# Substitutions in a minibinder against HypA

Target, the bacterial hydrogenase maturation factor HypA: MRSSARWKRKIIMHEVSIALGMAEELMRIARDNQARKITHIKLKIGKMSGIVTDSLIFAFDAIKSDYPLLSSALISIEEVPLVFKCSQCGENFEEDNLSFSSCPECKSYSLKLVSGEEQHIENVEVEV

Starting 64-residue minibinder: MVFIDIRPDRSGRYVIAVTSSERPDEVTEITVDTPEDVQRVAAEIAAAAQARGDSPKVLINLSN

Modelled complex:
Amino acid sequence: MRSSARWKRKIIMHEVSIALGMAEELMRIARDNQARKITHIKLKIGKMSGIVTDSLIFAFDAIKSDYPLLSSALISIEEVPLVFKCSQCGENFEEDNLSFSSCPECKSYSLKLVSGEEQHIENVEVEV
Amino acid sequence: MVFIDIRPDRSGRYVIAVTSSERPDEVTEITVDTPEDVQRVAAEIAAAAQARGDSPKVLINLSN
């Protein structure tokens, strides 16, 4: 029971910490561009980033009223799929979960990660 | 409405693309070398739009 509560608090603090860092970056971007407000924020979050996207949205919604330029901003998230490239034959393929897989074309286990670990602000729309 | 789209290019410079809702097929692109020049030029375009009664919207792309 106590370890379960500790895990929940740690998970919430993770996404809140990320949201706070992004909010500070967004405020800097808005200030540097003399913005009156931020209207839209687009994030790229990879499937294997370790970020729970609903928790990140919730964290942003909880903190944005403390940042004057963010209070009415809309957030959209592009979830980036987990994609591998086969080093043997060069085929790209998407995977649904992290399991040991082989290339669907040539059966090689020699795979490179192409995408799925993203966690960044793609763009910011502002009014000036 | 005037749209000001700011993005870095692959050479390490910055592109400012300006369009309007009235003539969406007409794009003016300006390339500048520094973030400071981006901010100055974008601010001048936004101020000119506001002076004409247009609402400037700025999209800041953080990657190419």

The site comprised the target's C-terminal strand, I121 to E127, the terminal V128, and a neighbouring helix bearing I29, D32 and N33. Target R36 and T39 lay nearby. The binder's fourth strand paired with the C-terminal strand through backbone hydrogen bonds.

All structures and outcomes here are computed predictions, untested by experiment. Each round altered the working design, the best variant up to that point, and was judged against it.

## Round 1: L59D

Binder L59, in the fourth strand, rested against target N123 and E125. The L59D variant was predicted to bind far less avidly than the working design. No reliable complex emerged. Aspartate probably sacrificed packing while bringing a negative charge near target E125.

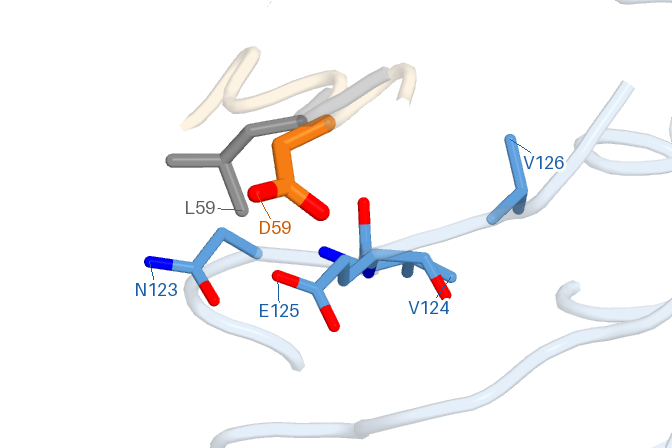
L59D laid onto the earlier design's pose beside target N123 to V126, with the old side chain gray, the new one orange and target residues blue. These views use one predicted model apiece and draw its polar contacts as dashes; a bond that most other predictions lack is treated as absent in the text.

## Round 2: I60L

Binder I60, next along the strand, touched target I29, N33 and V126 and paired with the V124 backbone. In the model, I60L greatly hurt binding. The binder could not be placed with confidence, suggesting that side-chain shape mattered even between two hydrophobic isomers.

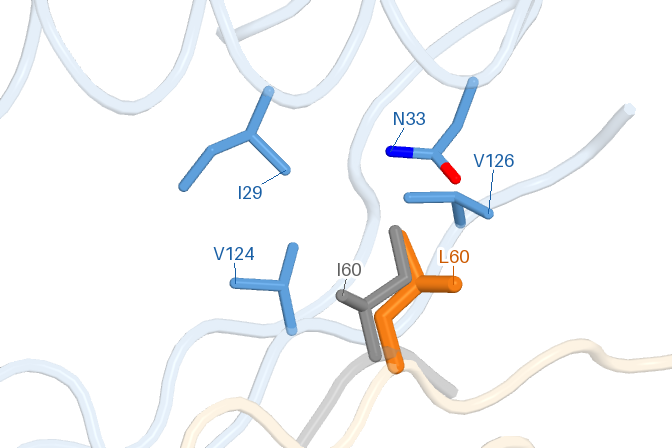
I60L with target I29, N33, V124 and V126.

## Round 3: I6R and L59V

Binder I6, in the first strand, grazed target N33, while binder L59 lay against target N123 and E125. Computationally, the variant looked like a much worse binder. It gave no dependable pose, and the effect of the new charge could not be separated from that of the shorter side chain.

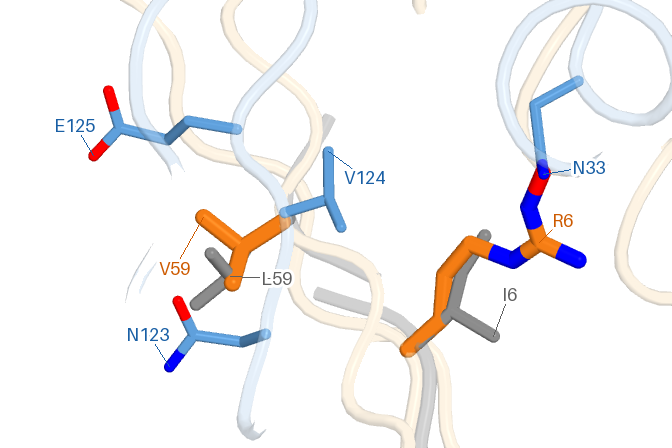
I6R and L59V with target N33 and N123 to E125.

## Round 4: K57R and V58I

In the fourth strand, binder K57 formed salt bridges with target E125 and E127. Binder V58 touched target V126 and V128 and paired with the V126 backbone. The variant was predicted to bind more avidly and became the working design.

Binder R57 packed against target E127 and kept only that salt bridge. Binder I58 retained the backbone bond and the V128 contact, and binder N61 now met target N123. Improved packing may have been responsible, though neither substitution was tested alone.

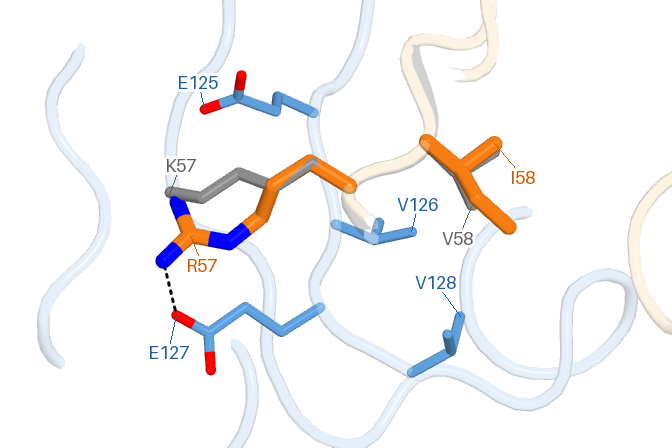
K57R and V58I with target E125 to V128.

## Round 5: L59M and L62A

Binder L59 contacted target N123 and E125. Binder L62, in the following loop, touched target I29 and I121 and bonded to the E122 backbone. Together, the substitutions severely hurt predicted binding.

Methionine kept the contacts of L59. Alanine held on to target E122 but lost I29 and I121, and binder N61 left target N123. Lost hydrophobic packing at position 62 was a plausible cause, although methionine may have contributed.

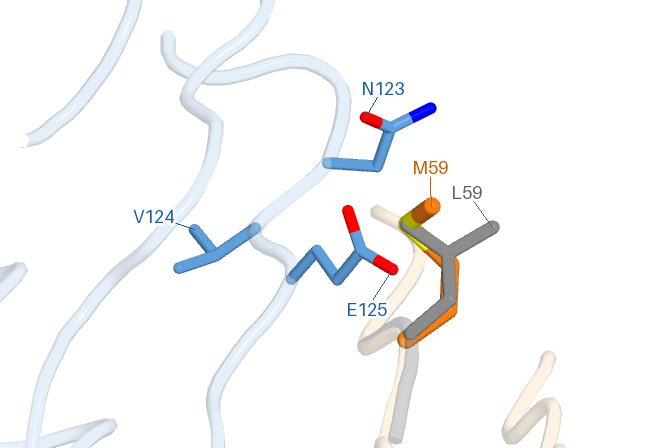
L59M with target N123, V124 and E125.

## Round 6: A46M and I60L

Binder A46, in the helix, only brushed target V128, whereas binder I60 sat against target I29, N33 and V126. The modelled variant looked like a far worse binder. No trustworthy pose was available to explain this. Since I60L had been harmful alone, the role of A46M remained unknown.

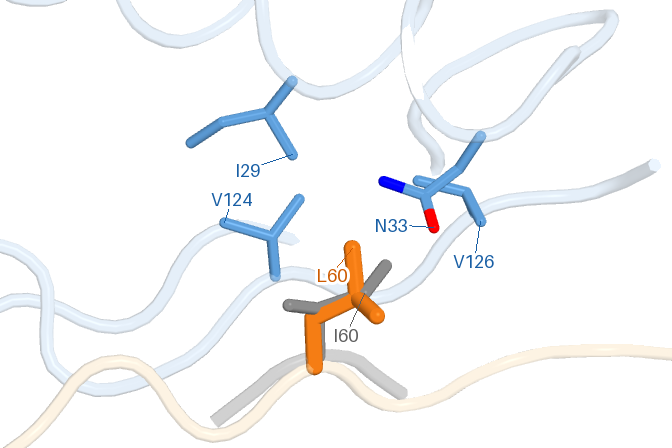
I60L with target I29, N33, V124 and V126.

## Round 7: Q39H

Binder Q39, in the helix, leaned on target D32. The Q39H variant was expected to bind less avidly. Histidine kept that contact and hydrogen-bonded to target N33. Binder R57 gained packing against target E125, while binder N61 lost its contact with target N123. These mixed changes offered no clear explanation.

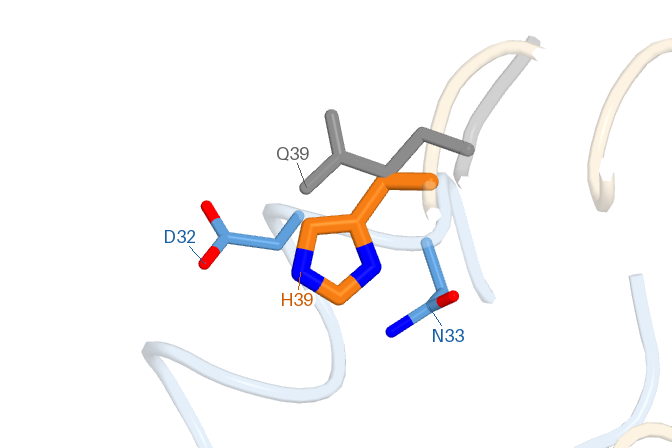
Q39H with target D32 and N33.

## Round 8: Q50E

Binder Q50, farther along the helix, lightly touched target V128. Q50E hurt computed binding, even though glutamate formed a salt bridge with target R36. One possibility is that the bridge did not repay the cost of placing an acid near the end of the target chain.

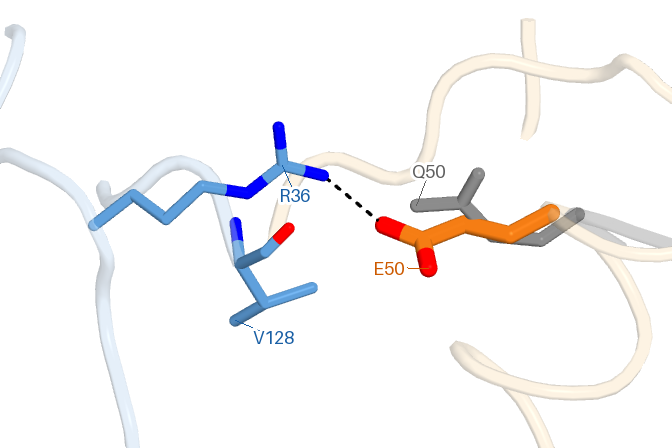
Q50E with target R36 and V128.

## Round 9: I60L

Binder I60, touching target I29, N33 and V126, was again the only residue replaced, now in a design carrying R57 and I58. The variant looked like a worse binder in the prediction.

Leucine kept target N33 and the backbone bond to V124 but lost I29 and V126. Binder Q39 and N61 also lost their packing. Isoleucine's β-branched shape probably fitted better between the target's helix and strand.

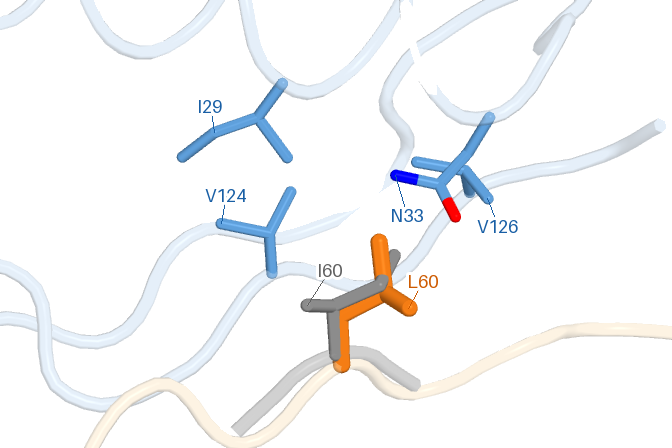
I60L with target I29, N33, V124 and V126.

## Round 10: S55R and L62F

Both positions lay in binder loops. S55 had no consistent partner, while L62 touched target I29 and I121 and bonded to the E122 backbone. The variant was predicted to bind more avidly, and both substitutions were carried forward.

Phenylalanine preserved those contacts and also reached target N123 and V124. Binder R55 found no steady partner, binder P56 gained a backbone bond to target V128, and binder I60 lost touch with target I29. The larger ring may have covered the hydrophobic patch more fully, but its contribution was not isolated.

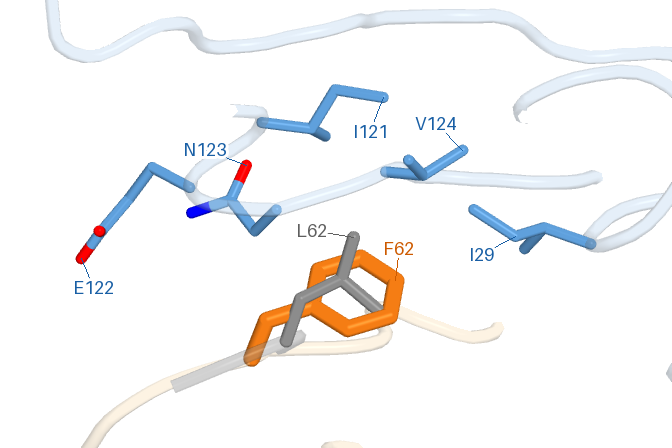
L62F with target I29 and I121 to V124.

## Round 11: I58Y and F62H

Binder I58 lay against target V126 and V128, and binder F62 against target I29, I121, N123 and V124. The pair of substitutions greatly hurt modelled binding and left no credible pose. Tyrosine may have been too bulky, histidine too polar, or both.

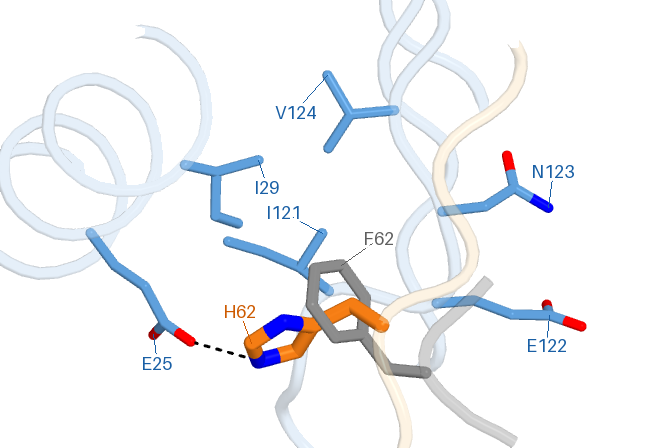
F62H with target E25, I29 and I121 to V124.

## Round 12: I58F

Binder I58 paired with the target V126 backbone and touched V126 and V128. In the model, I58F looked like a far worse binder. Phenylalanine retained those contacts, but binder Q50 and P56 lost their hydrogen bonds to the target V128 backbone. The ring probably displaced the target's terminus, consistent with the tyrosine-containing variant.

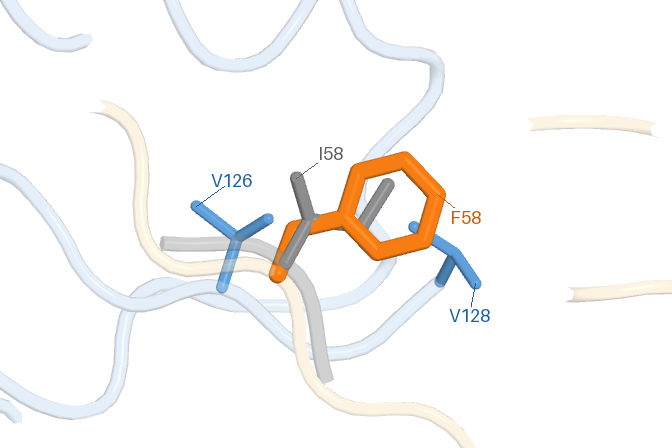
I58F with target V126 and V128.

## Round 13: T19S

Binder T19, in the second strand, made no lasting contact with the target. The T19S variant was predicted to bind less avidly. Serine made none either, so contacts did not explain the result. Threonine's stronger preference for strands may have supported the fold.

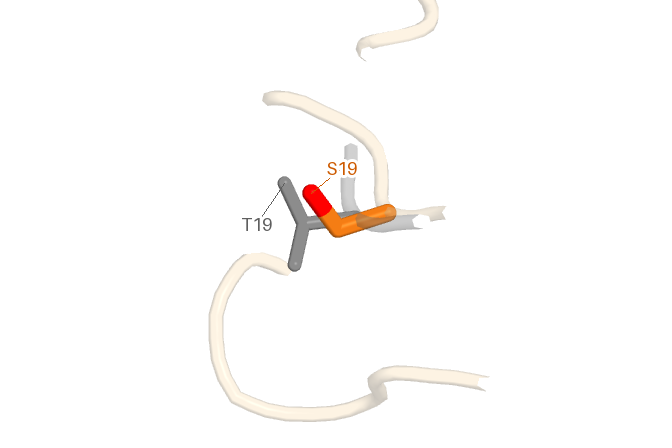
T19S, with no target residue close enough to draw.

## Round 14: R40A

Binder R40, in the helix, had no regular partner on the target. R40A helped predicted binding and joined the working design. Alanine likewise had no partner, while binder R57 gained contact with target T39 and binder I60 lost target N33. The benefit was presumably indirect, and its cause remained unclear.

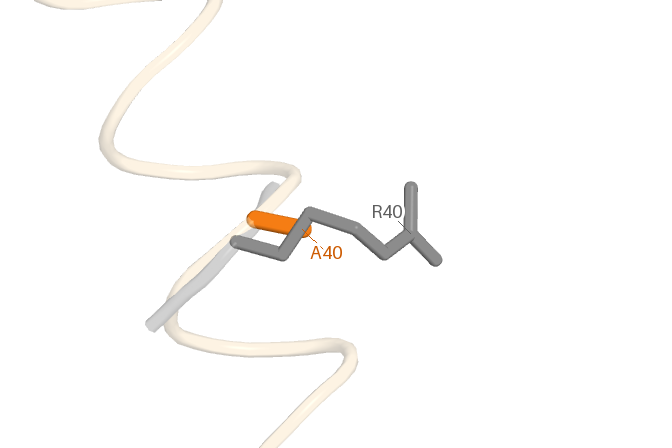
R40A, with no target residue close enough to draw.

## Round 15: P56L

Binder P56, in the loop before the fourth strand, packed against target V128 and bonded to its backbone. Computationally, P56L looked like a worse binder.

Leucine kept both interactions, but binder Q50 lost its bond to target V128. Binder R55 exchanged its packing against target R36 and E127 for a salt bridge with E127. Proline's rigidity may have held this region in a favorable shape.

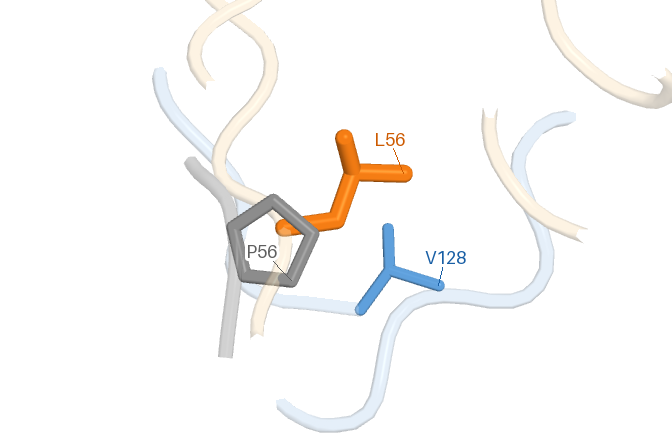
P56L with target V128.

## Round 16: R55A

In the working design, binder loop residue R55 lay against target R36 and E127, despite sharing the charge of R36. The R55A variant was predicted to bind far less avidly.

Alanine made no stable contact. Binder P56 lost its backbone bond to target V128, and binder R57 lost both its packing against target T39 and its salt bridge with E125. The long arginine apparently helped position its neighbours.

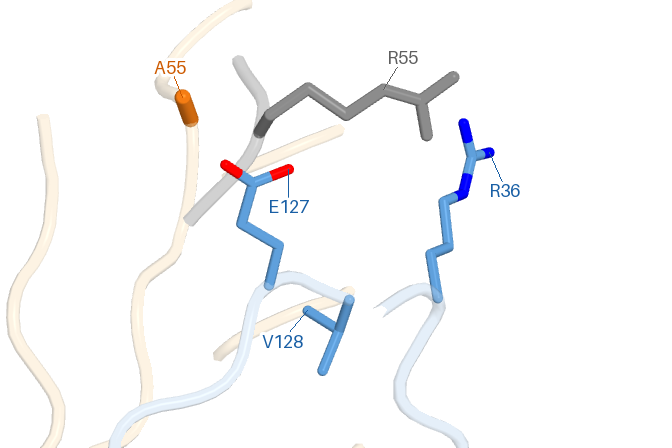
R55A with target R36, E127 and V128.

## What HypA wants from a binder

The best design, from round 14, carried R40A, S55R, K57R, V58I and L62F. It was predicted to bind far better than the start, with a confidently modelled interface.

Final sequence: MVFIDIRPDRSGRYVIAVTSSERPDEVTEITVDTPEDVQAVAAEIAAAAQARGDRPRILINFSN

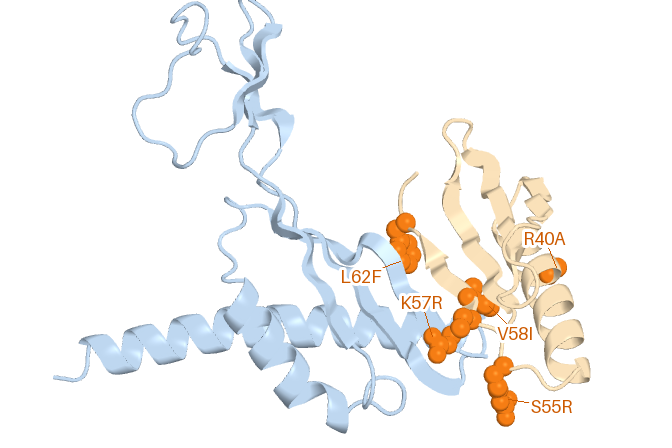
The final complex, with the target pale blue, the binder pale orange and side chains that differ from the start as orange spheres.

The predictions favor a binder strand and flanking loops whose positions 56, 58, 60 and 62 form backbone bonds with target V128, V126, V124 and E122. On the binder, they favor proline at 56, a modest aliphatic residue at 58, isoleucine at 60 and a large hydrophobe such as phenylalanine at 62. Leucine at 59 and arginines at 55 and 57 suit the surface around target E125 and E127. Binder Q39, Q50, T19 and A40 were each preferred to the alternative tried.

The predictions argue against aromatic residues at binder position 58, acids at 50 or 59, leucine at 60 and alanine at 55. Small or polar residues at 62 are also suspect, although they were tested only in combination. A new hydrogen bond or salt bridge did not by itself ensure better predicted binding.